Biochemist: The target is a PDZ domain-containing protein from Polyangiaceae, possibly just one domain of it, and the design is an 83-residue minibinder.

The target sequence is: MLMAAGCSASVGSIGAVLGRDNESEALHVRDVPPGLAAERAGLIPGDEILMIDGVYVRDLSSAEVRDRLRGPVGSAVELTVVRGSDVRRVRVVRGALREQEGIKPREERIVP

The starting binder is: GPTAKSVLEIAKEAVKESGDPELAEVLFRVGESLLKKNVEIILPDTYDSPLSRFFIEEFQKLSQEDKKEAVKLLREFAEEYEQ

Predicted starting complex, target first:
Amino acid sequence: MLMAAGCSASVGSIGAVLGRDNESEALHVRDVPPGLAAERAGLIPGDEILMIDGVYVRDLSSAEVRDRLRGPVGSAVELTVVRGSDVRRVRVVRGALREQEGIKPREERIVP
Amino acid sequence: GPTAKSVLEIAKEAVKESGDPELAEVLFRVGESLLKKNVEIILPDTYDSPLSRFFIEEFQKLSQEDKKEAVKLLREFAEEYEQ
């Protein structure tokens, strides 16, 4: 019997908590938990996401936003982000939904 | 309907099911965001679960006064993991 190699398709994400304003439909980063792809890409709370891979988020349902942020671990999604008066493109490399077991919690990462 | 206490209990169960104490902080921050008028939360897949979604649904049914109380309780709950 051939033993499995342990490779399986892994669905990844950017790991940011987002909020969509019901009136304007603007999409903002609300939280950036540590150890996930959004933090590695430099997103911070308050950033506005205008586009995902060139598509305006106003043209997407919330389910479609989630679907476009989802993808294979290691693949990239390109966000057009507003921070204050600056507009920039941010390439976010999708990560595993959780880091490896044994990831130190936020408290343990604080320098003694 | 839901109360601040019942919403806190949903959050506690979501954290227990996830096995990740960081979710306590996440749900506290979600509650803070939902105190702001007219926002819809989109959870990352890491923390997207039936219990997390139920938390959001029930939180949004609270009166403004009960939302403020729930956020206070969520903050205290999240602080338990800082020690």
């Amino acid at each position: 019997m051939l033993m499995a190699a342990g490779c399986s398709a892994s669905v990844g994400s950017i790991g940011a908590v987002l909020g969509r304003d019901n009136e304007s439909e603007a999409l903002h980063v609300r939280d950036v938990p540590p150890g996930l792809a959004a933090e590695r890409a430099g997103l911070i709370p308050g950033d506005e996401i205008l586009m995902i891979d060139g598509v305006y988020v106003r043209d997407l349902s919330s389910a479609e936003v989630r679907d476009r942020l989802r993808g294979p671990v290691g693949s990239a999604v390109e966000l057009t982000v507003v921070r204050g008066s600056d507009v920039r493109r941010v390439r976010v490399v999708r990560g595993a939904l959780r880091e490896q077991e044994g990831i130190k919690p936020r408290e343990e990462r604080i320098v003694p | 309907g839901p109360t601040a206490k019942s919403v806190l209990e949903i959050a506690k169960e979501a954290v227990k099911e996830s096995g990740d104490p960081e979710l306590a902080e996440v749900l506290f921050r979600v509650g803070e965001s939902l105190l702001k008028k007219n926002v819809e939360i989109i959870l990352p897949d890491t923390y997207d679960s039936p219990l997390s979604r139920f938390f959001i649904e029930e939180f949004q049914k609270l009166s403004q006064e009960d939302k403020k109380e729930a956020v206070k309780l969520l903050r205290e709950f999240a602080e338990e993991y800082e020690q």

Where do they meet?

Structural biologist: A binder strand pairs with the target's backbone at Leu18 and Arg20, beside the target helix bearing Ser62 and Arg66. The following binder loop lies against target Gly15 to Val17, Leu36 and Leu97, while the binder's second helix faces target Asp31 and Pro34. All these structures and binding effects are computed, and experiments would have to confirm them.

Biochemist: True or false: changing binder Glu22 to Asp would improve on the starting design.

Structural biologist: False, the two are predicted to tie, so Glu22 stays. In the second helix it rests on target Pro34, whereas the shorter Asp only grazes target Pro34 and Arg98.

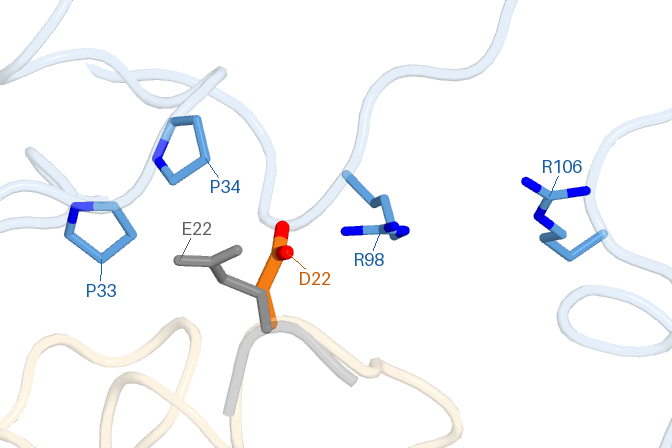
Binder Glu22 (gray) to Asp (orange), with target Pro33, Pro34, Arg98 and Arg106 in blue. Here and below, any dashes link polar atoms that lie close in one sampled model; a bond that most other predictions lack is treated as absent in the text.

Biochemist: Would Asp45 to Pro, in the binder's loop, be expected to raise or lower binding?

Structural biologist: Raise it greatly, by prediction, making this the best design so far. Asp45 forms salt bridges with target Arg66 and Arg70. Pro gives those up but still packs against target Arg70 and Leu97, and adds target Ser13. Binder Asp20 also loses its salt bridge to target Arg98. A rigid, nonpolar ring apparently suits this spot better than a charge.

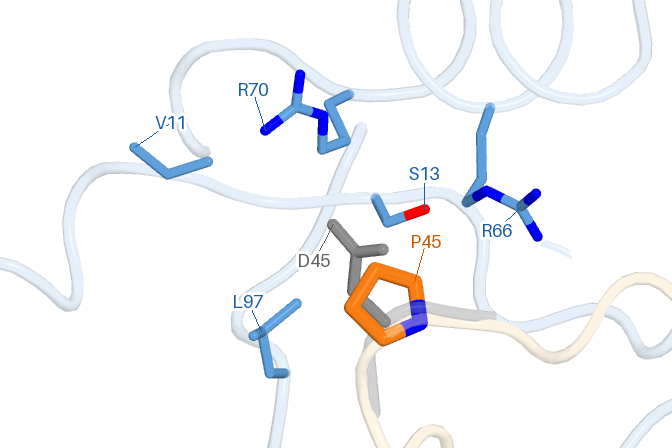
Asp45 to Pro, among target Ser13, Arg66, Arg70 and Leu97.

Biochemist: With Pro45 carried forward, how does Asp20 to Asn stack up?

Structural biologist: Behind the best design so far, as modelled. Asp20, in a binder loop, now has no steady partner, while Asn hydrogen-bonds to target Arg98. The contacts don't explain the decline, though losing longer-range charge attraction might.

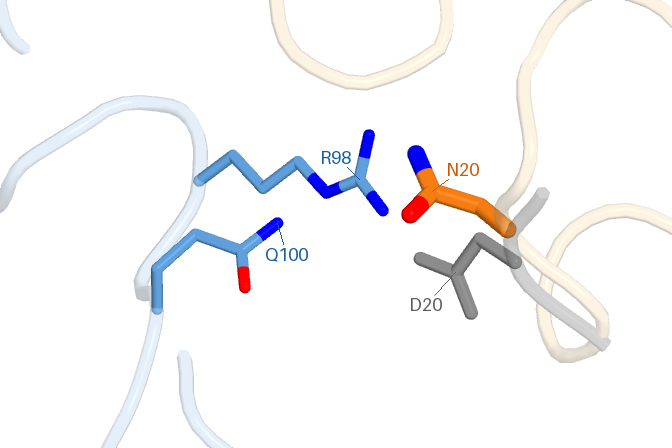
Asp20 to Asn, near target Arg98 and Gln100.

Biochemist: True or false: the Thr46 to Trp variant would outperform the best design so far.

Structural biologist: False, the prediction is a tie, and Thr46 stays. This loop residue touches target Leu36 and Leu97 and hydrogen-bonds to the latter's backbone. Trp instead spreads across target Gly12, Ser13, Gly15, Ala96 and Leu97, while binder Tyr47 leaves target Pro33. The gains and losses may cancel.

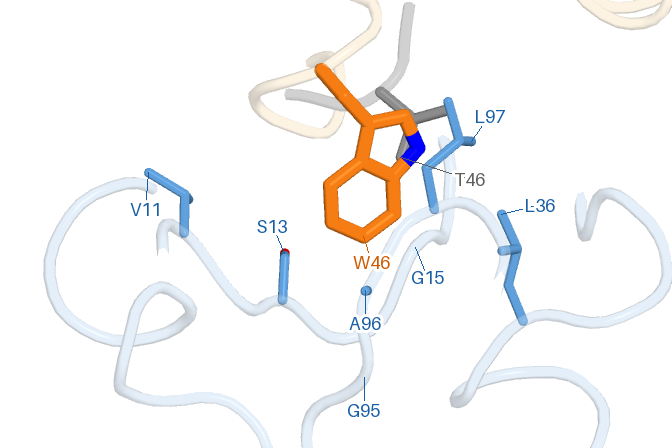
Thr46 to Trp, with target Ser13, Gly15, Leu36, Ala96 and Leu97.

Biochemist: Would Pro44 to Asn raise or lower binding?

Structural biologist: Lower it sharply, according to the prediction. Pro44, in the same loop, sits against target Gly15, Ala16 and Val17. With Asn, the binder cannot be placed reliably, so its contacts are unknown. The ring may supply both a close fit and a fixed backbone shape.

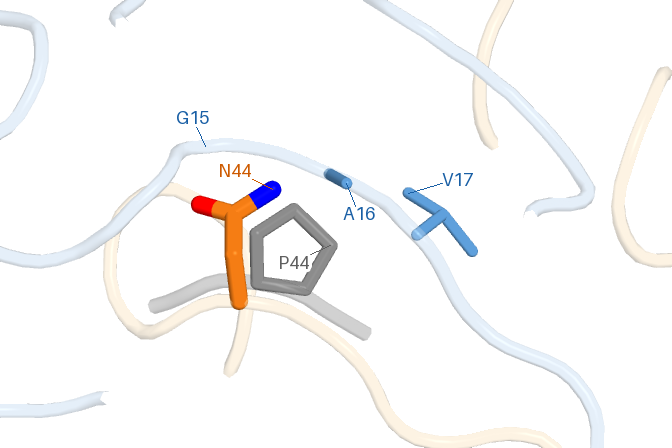
Pro44 to Asn, beside target Gly15, Ala16 and Val17.

Biochemist: How does Tyr47 to Asn compare with the best design so far?

Structural biologist: Far behind in predicted binding. Tyr47 reaches from the loop to target Pro33, and Asn finds no lasting contact. Binder Val26 also loses target Pro33, and binder Thr46 loses target Leu36. Aromatic rings pack well against proline, and this one may steady its neighbors too.

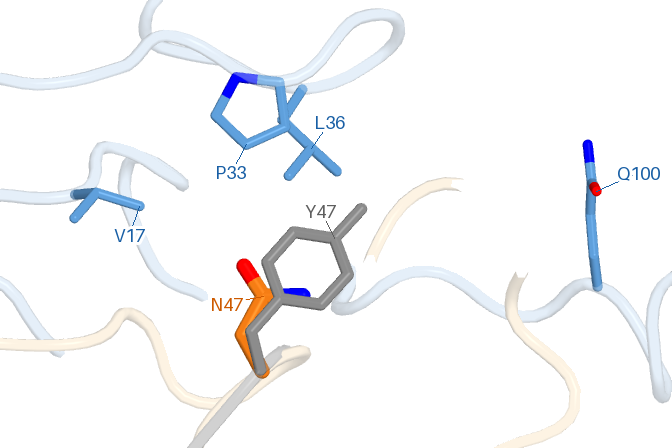
Tyr47 to Asn, with target Val17, Pro33 and Leu36.

Biochemist: True or false: Glu40 to Leu together with Asp48 to Pro would bind better.

Structural biologist: False, the pair is predicted to do far worse. In the binder strand, Glu40 pairs with the backbone of target Arg20 and hydrogen-bonds to target Ser62. Binder Asp48, in the loop, only brushes target Arg66. The variant has no dependable pose, and this comparison cannot separate the two mutations.

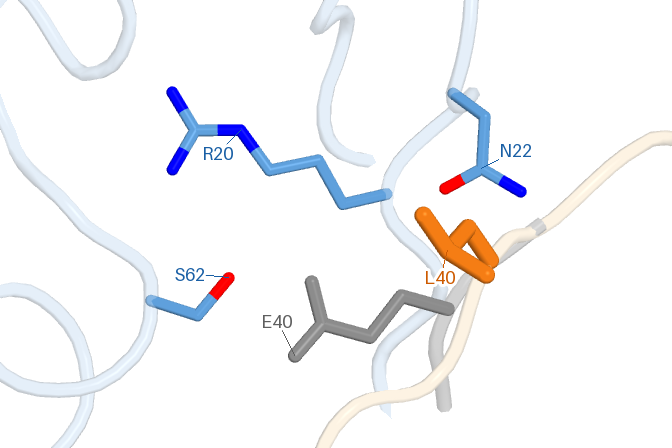
Glu40 to Leu, with the variant laid onto the earlier design's pose beside target Arg20, Asn22 and Ser62.

Biochemist: Which way would Ser18 to Gln move binding?

Structural biologist: Down, as computed. From the binder's first helix, either side chain makes only glancing contact with target Arg98, so the contacts offer no explanation.

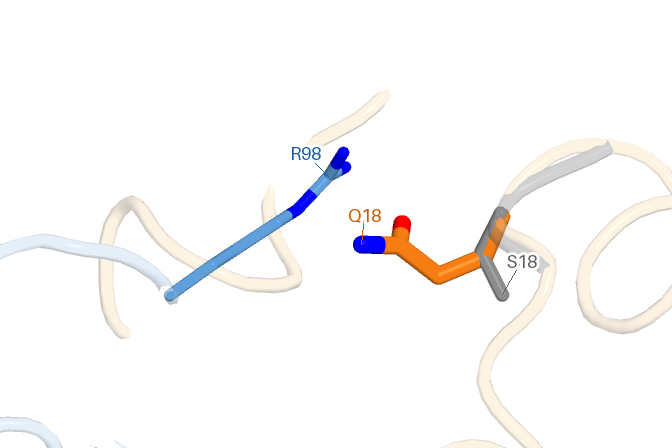
Ser18 to Gln near target Arg98, with the old binder laid onto the new pose.

Biochemist: Where does Glu22 to Gln plus Val39 to Ser stand?

Structural biologist: Behind the best design so far, by prediction. Gln22 still rests on target Pro34. In the strand, Val39 packs against target Arg20 and Asp21, which Ser merely skims. Binder Asn38 also loses its hold on target Asn22, although new polar contacts form with target Asp21 and Arg30. Losing a strand-favoring valine may be responsible, but neither mutation is tested alone.

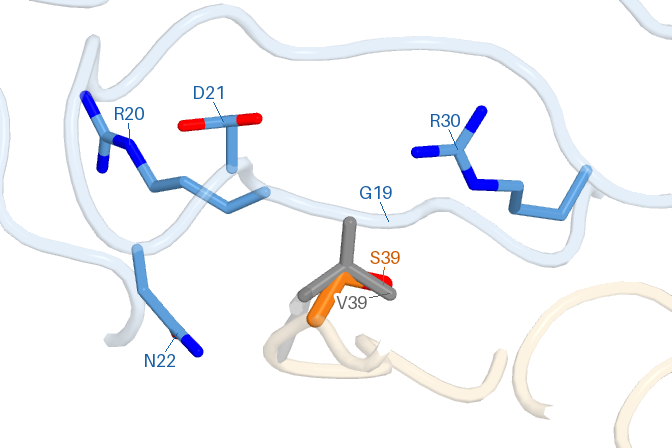
Val39 to Ser, among target Arg20, Asp21, Asn22 and Arg30.

Biochemist: True or false: Glu40 to Leu alone would beat the best design so far.

Structural biologist: False, it is predicted to fall far short even without the Asp48 mutation. Leu keeps the backbone pairing with target Arg20 but cannot hydrogen-bond to target Ser62, and binder Thr46 slips off target Leu36. That suggests the polar tip of Glu matters.

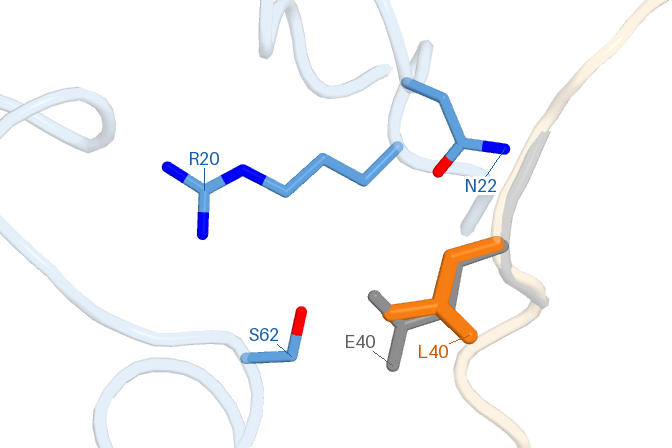
Glu40 to Leu, with target Arg20, Asn22 and Ser62.

Biochemist: Would Ile42 to Val be expected to raise or lower binding?

Structural biologist: Lower it, most likely. At this strand position, both residues pair with the backbone of target Leu18 and pack against target Leu18 and Arg66. Val, one carbon smaller, no longer reaches target Ser62 and probably fills the groove less well.

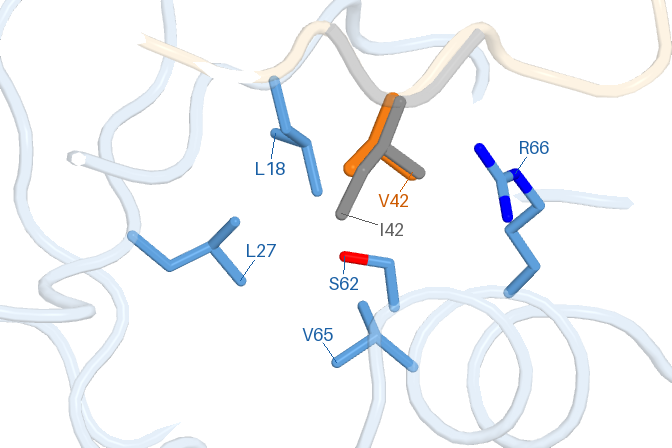
Ile42 to Val, among target Leu18, Leu27, Ser62, Val65 and Arg66.

Biochemist: How does Glu40 to Ala stack up?

Structural biologist: Far behind in the predictions, with no trustworthy placement on the target. Ala has no polar group to replace the bond from Glu to target Ser62. With both a large and a small nonpolar replacement faring poorly, polarity or charge seems the likelier requirement.

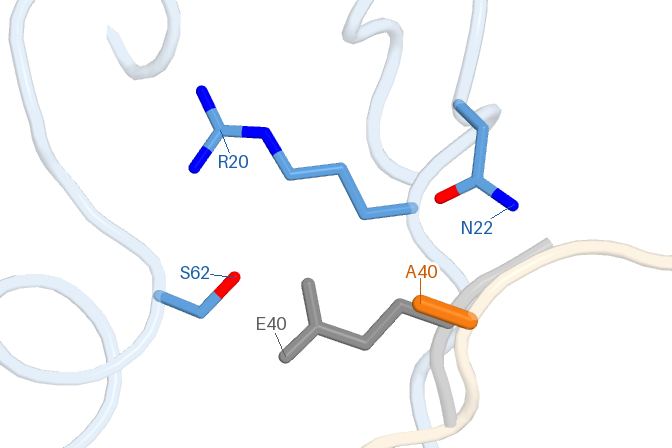
Glu40 to Ala, with the variant laid onto the earlier design's pose beside target Arg20, Asn22 and Ser62.

Biochemist: True or false: Glu22 to Ile would outperform the best design so far.

Structural biologist: True, it is predicted to bind better, and Ile22 is carried forward. Like Glu, it lies against target Pro34, but a hydrophobic side chain plausibly matches that ring better. In this variant, binder Glu25 also sits close to the like charge of target Asp31.

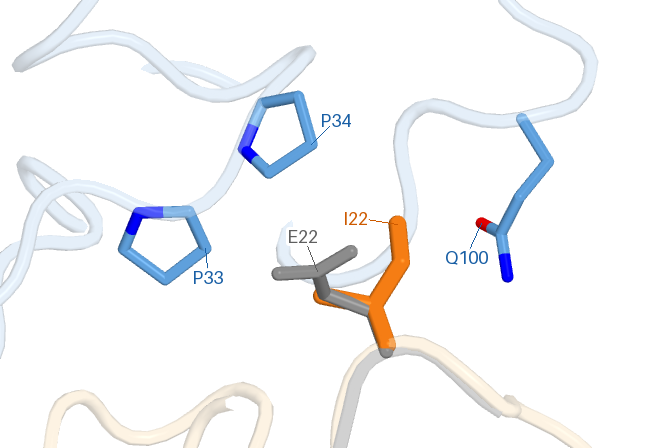
Glu22 to Ile, near target Pro33, Pro34 and Gln100.

Biochemist: Would Glu25 to Gly with Lys37 to Asp raise or lower binding?

Structural biologist: Raise it, as modelled, and both join the best design so far. Gly25 removes the second helix's negative charge near target Asp31, which now forms a salt bridge with binder Arg29. In the loop before the strand, Lys37 puts a positive charge against target Arg30, whereas Asp makes a salt bridge there. Both mutations seem to relieve repulsion, but their shares are unknown.

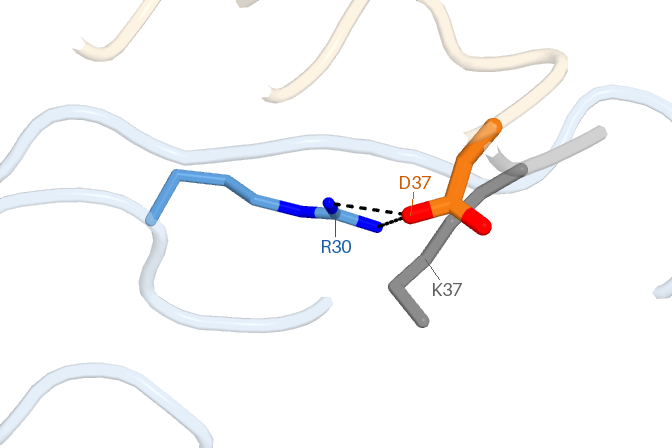
Lys37 to Asp, beside target Arg30.

Biochemist: How does Arg29 to Asn with Pro44 to Ile compare with that design?

Structural biologist: Far behind it, by prediction. Asn29 trades the salt bridge to target Asp31 for a hydrogen bond. Ile44 keeps the proline's contacts and adds target Pro33, but binder Tyr47 loses that residue and binder Thr46 loses target Leu36. The lost charge, a disturbed loop or both could be responsible.

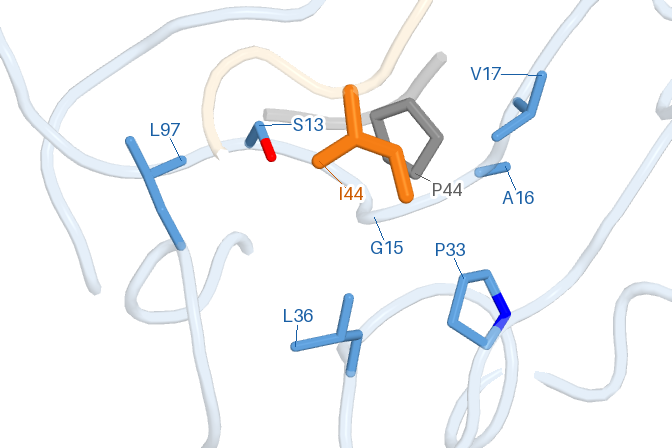
Pro44 to Ile, with target Gly15, Ala16, Val17, Pro33 and Leu36.

Biochemist: True or false: Pro44 to Ser would improve binding.

Structural biologist: False, computed binding is far weaker. Ser touches target Gly15 and gains a backbone hydrogen bond to target Ala16, but loses the packing against target Ala16 and Val17. Binder Thr46 again leaves target Leu36. As with Asn and Ile, the loop may miss the shape that proline imposes.

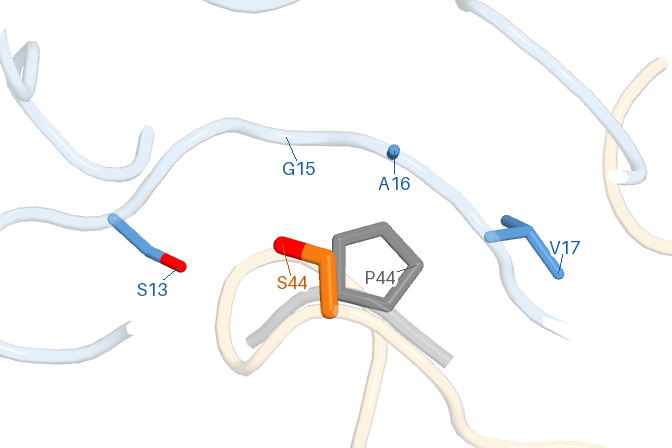
Pro44 to Ser, beside target Ser13, Gly15, Ala16 and Val17.

Biochemist: Would Asn38 to Trp be expected to strengthen or weaken binding?

Structural biologist: Weaken it, most likely. Just before the binder strand, Asn38 hydrogen-bonds to target Asn22 through both backbone and side chain. Trp keeps the backbone pairing and reaches target Glu23, but the extra surface apparently cannot replace the small amide's bond.

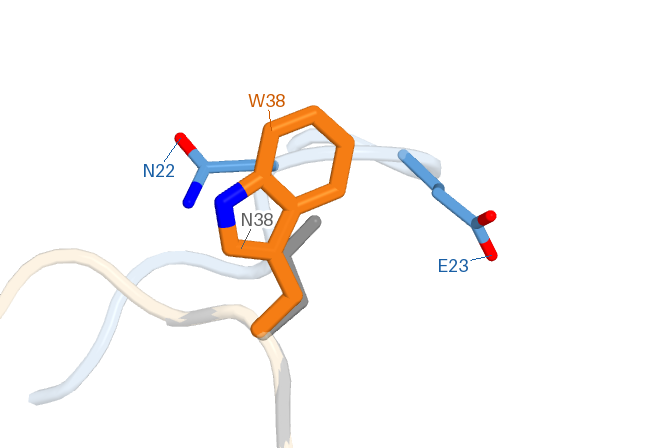
Asn38 to Trp, near target Asn22 and Glu23.

Biochemist: How does Arg29 to Tyr fare against the best design so far?

Structural biologist: It is predicted to trail. Tyr still leans from the second helix onto target Asp31, but the salt bridge is gone and the binder shifts. Asn also lacks that bridge, so a positive charge probably helps here.

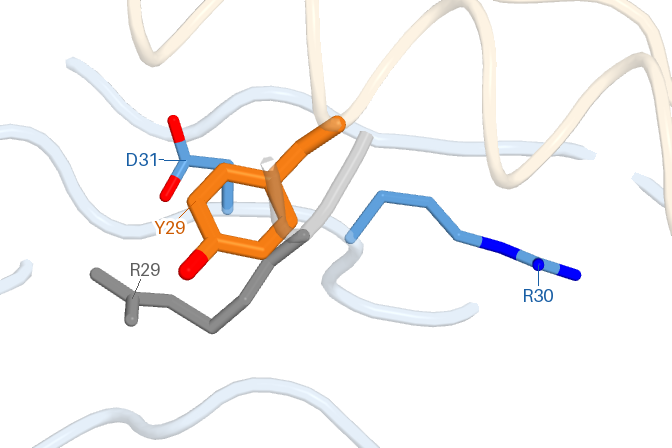
Arg29 to Tyr, beside target Arg30 and Asp31.

Biochemist: True or false: Val26 to Phe would outperform the best design so far.

Structural biologist: False, it is modelled as far worse. Val26, in the second helix, fits against target Pro33. Phe meets target Val17 instead and the binder moves, losing packing with target Pro34, Arg30 and Leu97. The ring seems too bulky for this space.

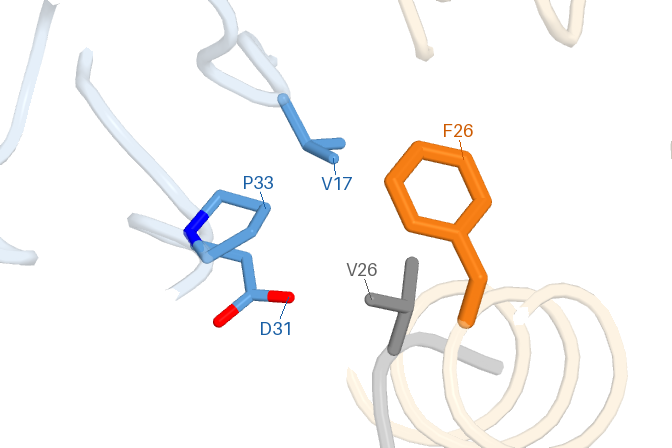
Val26 to Phe, with target Val17, Asp31 and Pro33.

Biochemist: Which design ranks highest overall?

Structural biologist: The one combining Glu22 to Ile, Glu25 to Gly, Lys37 to Asp and Asp45 to Pro. It is predicted to bind far better than the start, with a confidently modelled interface.

Its sequence is: GPTAKSVLEIAKEAVKESGDPILAGVLFRVGESLLKDNVEIILPPTYDSPLSRFFIEEFQKLSQEDKKEAVKLLREFAEEYEQ

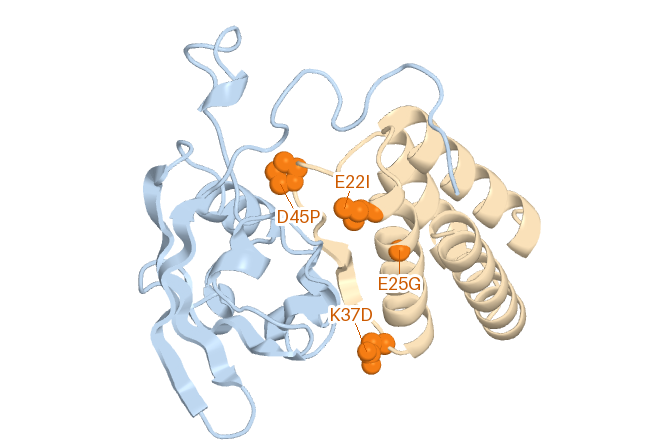
The whole final complex, with the target pale blue, the binder pale orange and side chains that differ from the start as orange spheres.

Biochemist: So what does this target want from a binder?

Structural biologist: The predictions favor a strand paired with target Leu18 and Arg20, with binder Glu40 bonding to target Ser62 and binder Ile42 filling the groove. Just before them, they favor Asn38 and, less certainly, Val39. In the following loop, they favor prolines at 44 and 45 and the ring of Tyr47 against target Pro33, while position 46 accepts Thr or Trp.

On the binder's second helix, they favor a hydrophobic Ile22 and a compact Val26 against target Pro34 and Pro33. Nearby charges do best when complementary: binder Arg29 facing target Asp31 and, judged only as a pair, binder Asp37 facing target Arg30 with no acid at binder position 25.

They argue against nonpolar residues at binder position 40, bulk at 26 or 38, shrinking 42 or 47, and replacing Pro44. Gln18 and Asn20 in the binder are also disfavored, for unclear reasons. An added hydrogen bond or a broader contact does not by itself improve predicted binding.